Side chain by side chain: a minibinder for a MarR family regulator

The surface this binder covers is mostly helical, with methionine and leucine side chains lying among charged and polar ones, and it extends onto a proline-rich loop near the end of the chain. It belongs to a DNA-binding MarR family transcriptional regulator from Actinomycetes.

The target sequence, which may be one domain of the protein: MFNPGMLGVVSDDDIPWLTCEETRGWVHLVGALMALPPTIDAQLKRDAGLNFFEYSILAELSMSPGRTRQMRLLAQLANGSQSRLSHAVQRLEKFGWVQRRACPTENRAVEAVLTDSGMAKVVETAPGHVREVRRTVIDVLSPQELEQLQQICRKVLAATSPQTLDVIDHVPPPSDAQCGSPEA

The starting design, a 63-residue minibinder with three helices: GKTLSEELTEYARHMLEGLKATPSWSGLTEEHIDKIVEILEKMNEEQLVQMNMLFSELYIYKR

The predicted pose of the binder on its target:
Amino acid sequence: MFNPGMLGVVSDDDIPWLTCEETRGWVHLVGALMALPPTIDAQLKRDAGLNFFEYSILAELSMSPGRTRQMRLLAQLANGSQSRLSHAVQRLEKFGWVQRRACPTENRAVEAVLTDSGMAKVVETAPGHVREVRRTVIDVLSPQELEQLQQICRKVLAATSPQTLDVIDHVPPPSDAQCGSPEA
Amino acid sequence: GKTLSEELTEYARHMLEGLKATPSWSGLTEEHIDKIVEILEKMNEEQLVQMNMLFSELYIYKR
């Protein structure tokens, strides 16, 4: 007669499978995480003719001194992919939003420069992005639900990326913020 | 030469300094930025890319 318990074998039944309600919560979270980024990016493509990576390049240049960044440095924000960067910049040049030029201070380096048209493109694109963030998330939630979302996300960040939560907590609210104060 | 992590951290600081210069973000002090940079210096490259993308979303607040 054989008794597996005598051998100290741990049963696979110790796997903490999700319950039905836990699974539904998990699936809804995964669904939102998978749907939101491409939905917001599709708005950029529809309204501005940009994919997210191209918009990120324009935004980065707009925040750079002189609206200029060496191509080498831009490539590093694309995980070092010179090919991906070159294709994106070529397309942005075709639209007149970016120009490449020789770097005046570093031999043989190439800079990408945001043109005035490119800066105007960044400025004109932001309102549509804000409207899409409102349409997909902000306006479909009550103020109470948005606060709950913040607290839920804080718990998840504490478990997955506490450094991210720590960074967020070091960014003070905007100086003219009016959030979170109900009328007395 | 600088590592990619160092360059991503320097870029993030530059974004935060630019944000600090706007009226809506005048409460973002150099001390806040220094603390944030200390945290960023402990992140790996993938995390730093994600943080730069997160910081760019602060720009959708009005100015």

All structures and binding effects here come from computed models, and none is measured. Each trial mutates the working design, meaning the best variant so far, and is compared with it.

Trial 1 makes W25V, in the loop after the binder's first helix, and the modelled interface deteriorates sharply. Trp25 rests against the target's Pro174, a common pairing of aromatic ring and proline. The valine variant cannot be placed reliably, so its contacts are unknown, though losing the broad ring is a plausible cause. Trp25 stays.

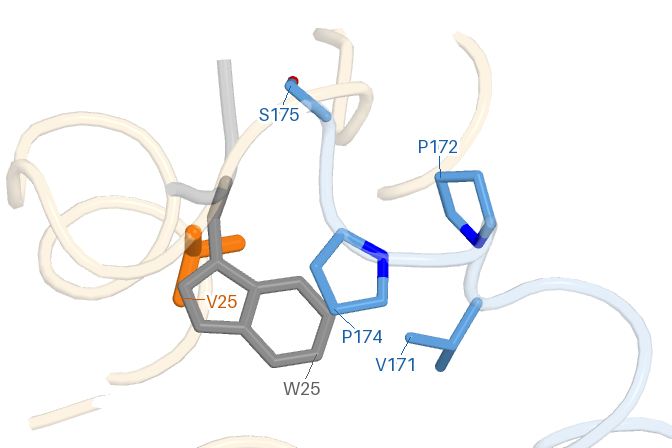
W25V laid onto the earlier design's pose, with the old side chain gray, the new one orange, and target residues Val171, Pro172, Pro174 and Ser175 blue. The close-ups each come from a single predicted structure, whose polar contacts are dashed; the text goes by what most predictions agree on, which may be fewer bonds.

Trial 2, M15K in the first helix, is predicted to improve binding. Met15 lies against the target's Met63, whereas Lys15 forms a salt bridge with the target's Glu60. That charge pair probably outweighs the contacts lost elsewhere, including a hydrogen bond to the target's His129. Lys15 joins the working design.

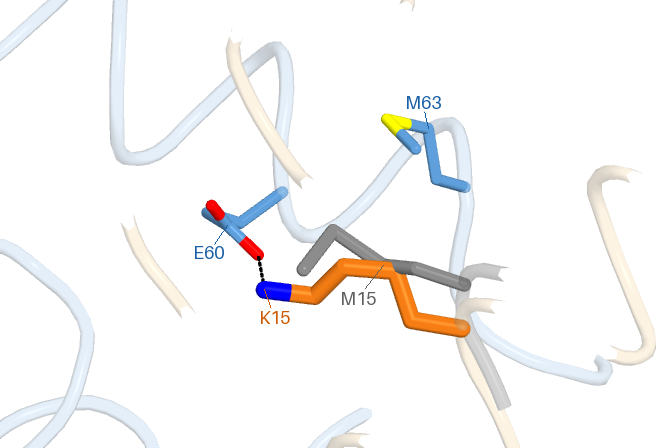
M15K with target residues Glu60 and Met63.

In trial 3, Y11M changes the preceding helical turn, and the modelled interaction gets stronger. Tyr11 hydrogen bonds to the target's Glu60 and touches its Arg69 and Leu73. Met11 gives up the hydrogen bond but nestles against all three, suggesting that a flexible nonpolar chain fits well here. The mutation is kept.

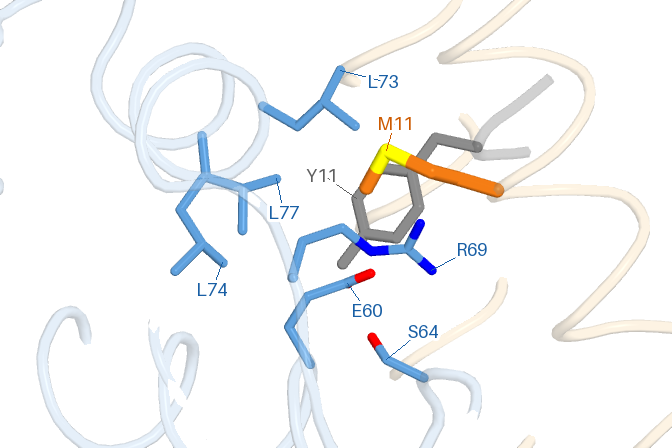
Y11M among target residues including Glu60, Arg69, Leu73 and Leu77.

Trial 4 puts L28G in the binder's first loop, and the predicted effect is negative. Leu28 covers the target's Pro172, which glycine hardly reaches. The binder's Trp25 picks up a contact with that proline, but apparently cannot replace the missing side chain. Leu28 remains.

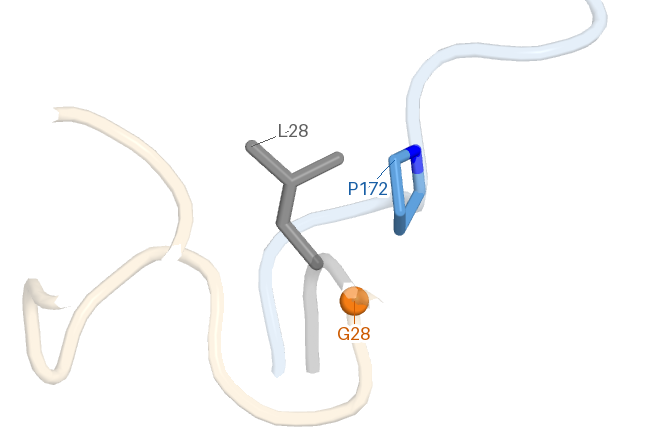
L28G beside the target's Pro172.

Trial 5, M43I in the loop between the second and third helices, leaves the modelled interface about the same. Both side chains lean on the target's Gln163, so branching seems to add nothing. The working design keeps Met43.

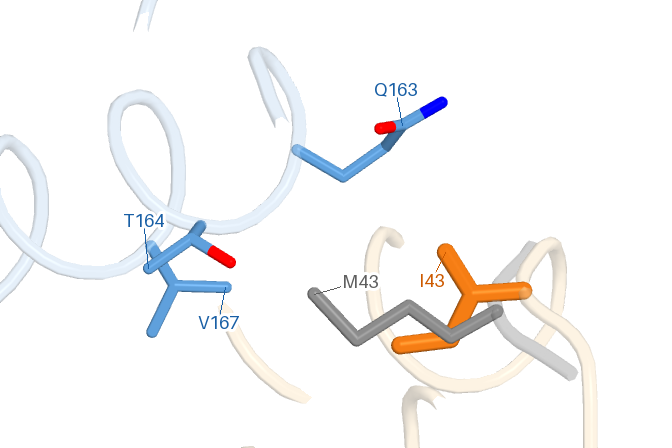
M43I with target residues Gln163, Thr164 and Val167.

Trial 6 returns to the first loop with W25L, which is predicted to impair binding. In the working design, Trp25 spans the target's Val171 and Pro174. Leucine reaches only the proline, and a backbone hydrogen bond from the binder's Ser24 to the target's Ser175 disappears. Together with the valine result, this suggests that the large ring matters, and it is retained.

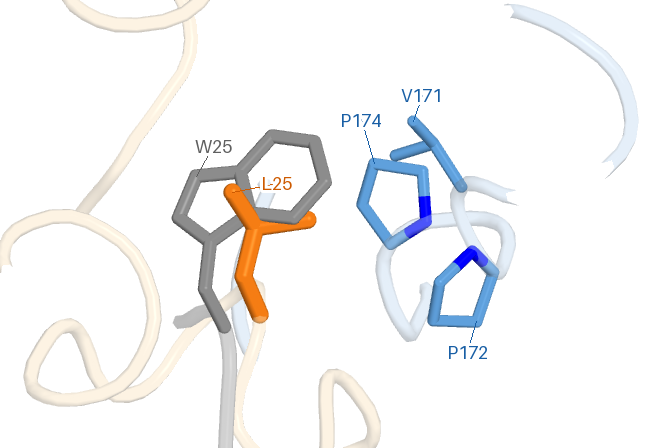
W25L against target residues Val171, Pro172 and Pro174.

With M43V in trial 7, the predicted effect is neutral. Valine preserves this loop position's contact with the target's Gln163, and the binder's Ile36 and Met51 gain contacts without evident benefit. Met43 again stays.

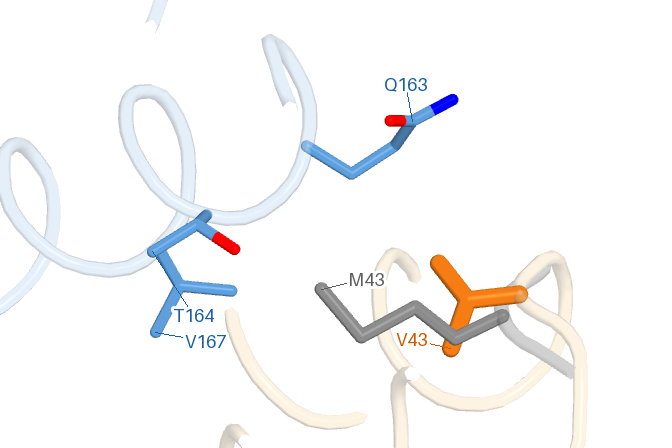
M43V near target residues Gln163, Thr164 and Val167.

Trial 8 introduces I60E in the third helix, and the modelled interaction holds steady. Ile60 only grazes the target's Tyr55, Ala126 and His129, while glutamate lies against that tyrosine and hydrogen bonds to it. The cost of drawing a charge out of water may cancel the gain. The mutation is set aside.

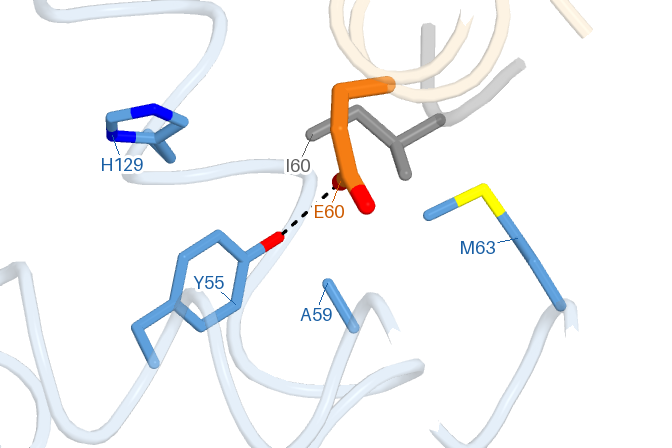
I60E with target residues Tyr55, Ala59, Met63 and His129.

Trial 9 makes S56I, also in the third helix, and the modelled interface improves. Old and new side chains both touch the target's Met63. Elsewhere, the binder's Lys15 settles against the target's Glu60, and the binder's Val49 leaves the target's Leu77. These contacts give no clear explanation, though added nonpolar bulk may fill the interface better. Ile56 is carried forward.

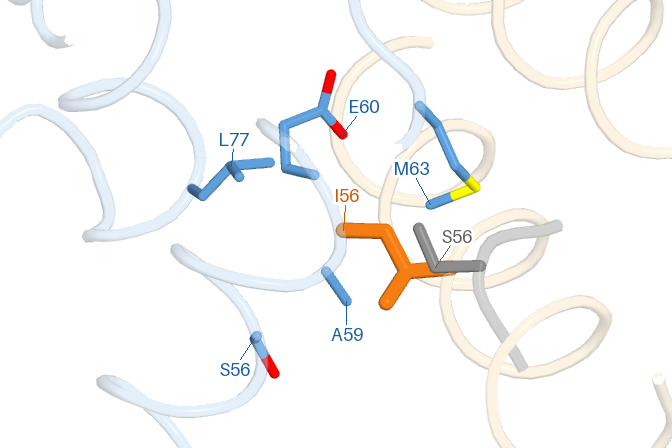
S56I among the target's Ser56, Ala59, Glu60, Met63 and Leu77.

For trial 10, Y61T near the end of the third helix, the predicted effect is positive. Tyr61 hydrogen bonds to the target's His129 and contacts its Val133, while threonine only brushes this area. However, the binder's Glu57 now hydrogen bonds to that histidine, and the binder's His14 to the target's Arg69. Removing the ring may let the binder seat itself better. Thr61 enters the working design.

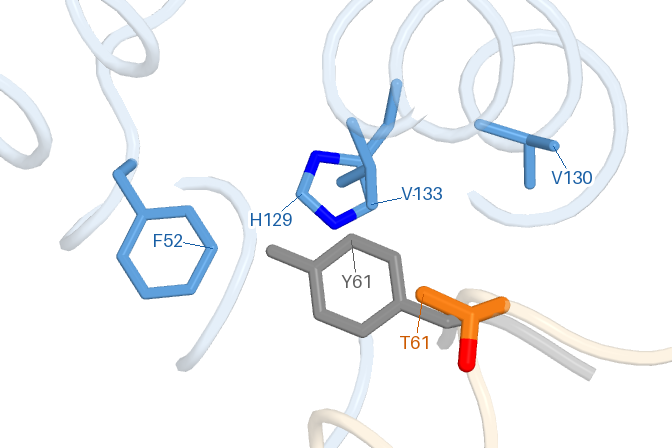
Y61T with target residues Phe52, His129, Val130 and Val133.

Trial 11 tests I56A in the third helix, and the modelled interaction gets weaker. The binder's Ile56 by now rests on the target's Ser56, whereas alanine touches the target's Met63. The first helix also loses packing against the target's Leu77 and Glu60, along with the hydrogen bond to its Arg69. As with serine, a small side chain seems to give too little support, so Ile56 stays.

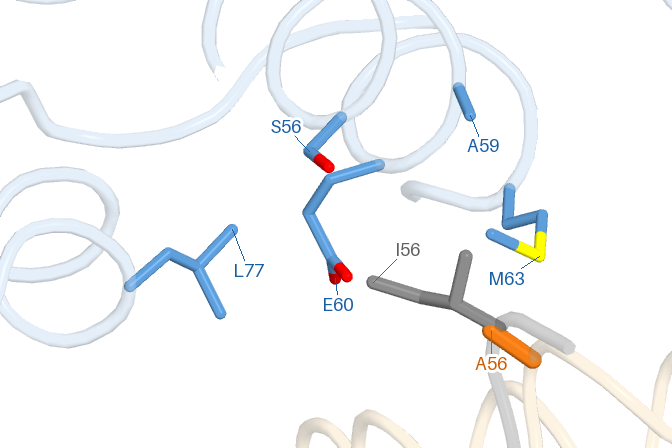
I56A among the target's Ser56, Ala59, Glu60, Met63 and Leu77.

Trial 12, L28F in the first loop, makes no appreciable difference to predicted binding. Phenylalanine keeps leucine's contact with the target's Pro172 and adds its Val171. Covering the proline appears to be enough, and Leu28 is retained.

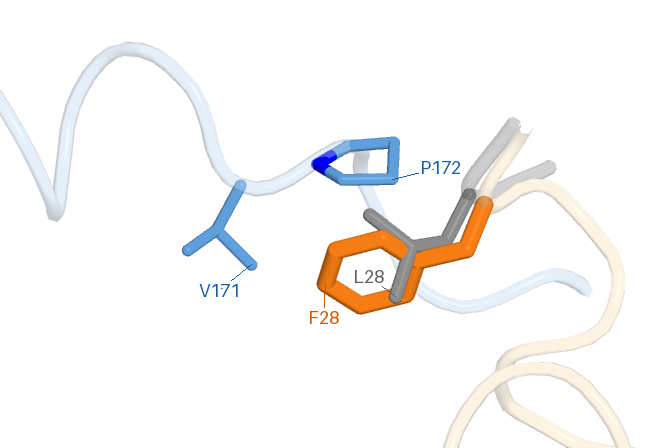
L28F beside target residues Val171 and Pro172.

In trial 13, L58I in the third helix leaves the modelled interface essentially unchanged. Leu58 scarcely reaches the target's Val171, and isoleucine has no consistent partner, so little seems to be at stake. The mutation is not adopted.

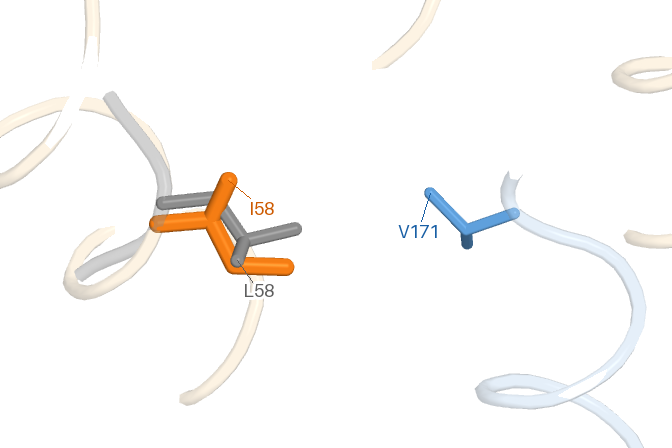
L58I near the target's Val171.

Trial 14 combines M11Y+S24V, in the first helix and the following loop, and the predicted effect is strongly negative. Met11 touches the target's Glu60, Leu73 and Leu77, while tyrosine touches its Arg69 and Leu73. The binder's Lys15 also stops packing against that glutamate. Val24 keeps serine's backbone hydrogen bond to the target's Ser175 and adds contact with its Pro174. Trial 3 makes tyrosine a suspect, but the two effects cannot be separated here. Neither mutation is kept.

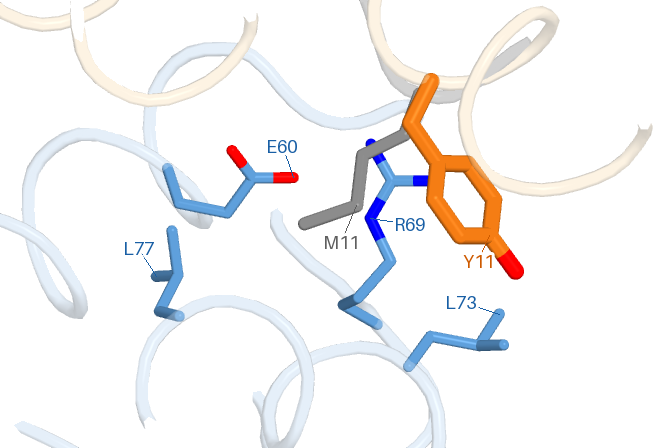
M11Y with target residues Glu60, Arg69, Leu73 and Leu77.

Trial 15 places K35N in the second helix, with a neutral predicted effect. Lys35 lies along the target's His170, which the shorter asparagine only skims. That contact may be dispensable, or offset by a new hydrogen bond from the binder's Tyr59 to the target's Ser62. Lys35 remains.

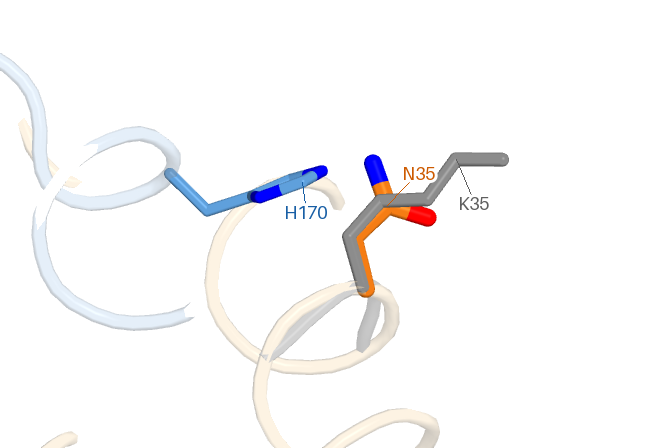
K35N beside the target's His170.

Trial 16 combines M11N+M43L, in the first helix and second loop, and the modelled interface deteriorates. Asn11 hydrogen bonds to the target's Glu60 and Arg69 and still touches its Leu73, but no longer its Leu77. Leu43, like methionine, contacts the target's Gln163. Hydrogen bonds elsewhere are both gained and lost. Since binder position 43 tolerates other aliphatic residues, asparagine is the likelier cause, though it is not tested alone. Both mutations are dropped.

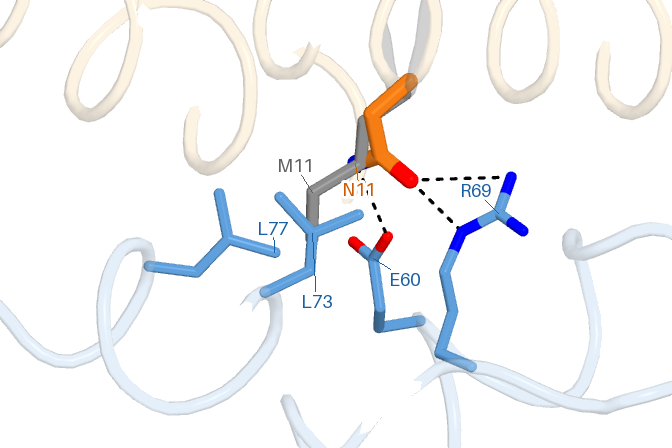
M11N with target residues Glu60, Arg69, Leu73 and Leu77.

Trial 17, T9V in the first helix, is predicted neither to improve nor to impair binding. Neither residue makes lasting contact with the target, and the working design keeps Thr9.

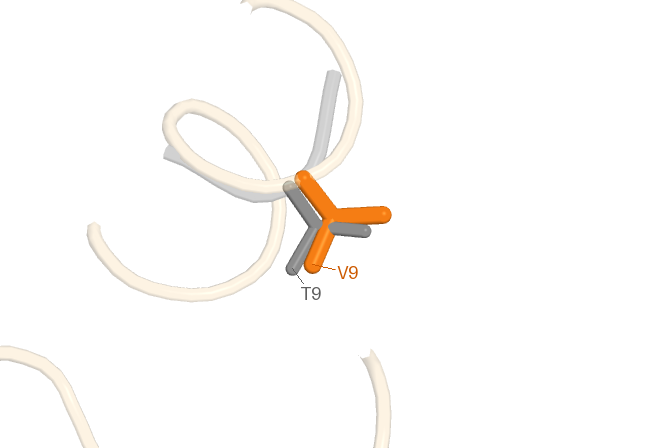
T9V, with no target residue close enough to be drawn.

Trial 18 combines G18A+R63L, in the first helix and at the binder's C-terminus, and the modelled interaction gets stronger. Gly18 has no regular partner, but Ala18 meets the target's Met63, as does the binder's neighbouring Leu19. Arg63 only brushes the target's Gln178, whereas Leu63 settles onto the target's Val122 and Ala126. Both mutations add hydrophobic contact, so either or both could be responsible, and the pair is kept.

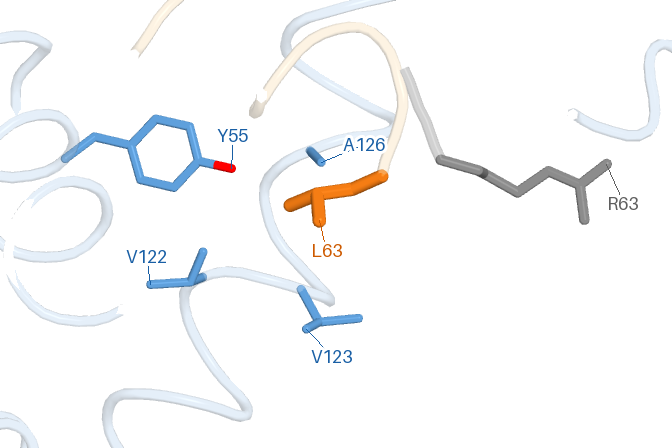
R63L with target residues Tyr55, Val122, Val123 and Ala126.

The best design overall carries Y11M+M15K+G18A+S56I+Y61T+R63L. Its interface is confidently predicted and ranks far above that of the start.

Its sequence: GKTLSEELTEMARHKLEALKATPSWSGLTEEHIDKIVEILEKMNEEQLVQMNMLFIELYITKL

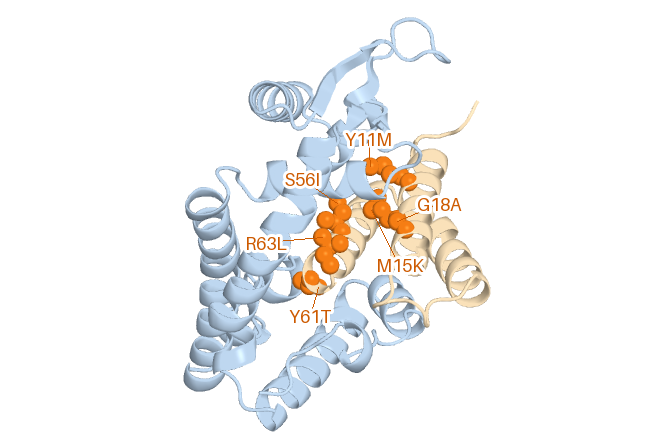
The whole final complex, with the target pale blue, the binder pale orange, and side chains that differ from the start as orange spheres.

Against this target, the predictions favor nonpolar packing around a well-placed charge. On the binder, that means lysine at 15 to pair with the target's Glu60, flexible methionine at 11 to reach its Leu73 and Leu77, and a bulky aliphatic residue at 56. Along the target's proline-rich loop, they favor tryptophan at binder position 25 and a sizeable hydrophobic residue, leucine or phenylalanine, at 28. Threonine is preferred to tyrosine at binder position 61, and alanine at 18 with leucine at 63 is favored as a pair.

The models argue against shrinking binder positions 25, 28 or 56, and against trading Met11's packing for hydrogen bonds. They are largely indifferent to the single mutations tried at binder positions 9, 35, 43, 58 and 60, even where these add a contact.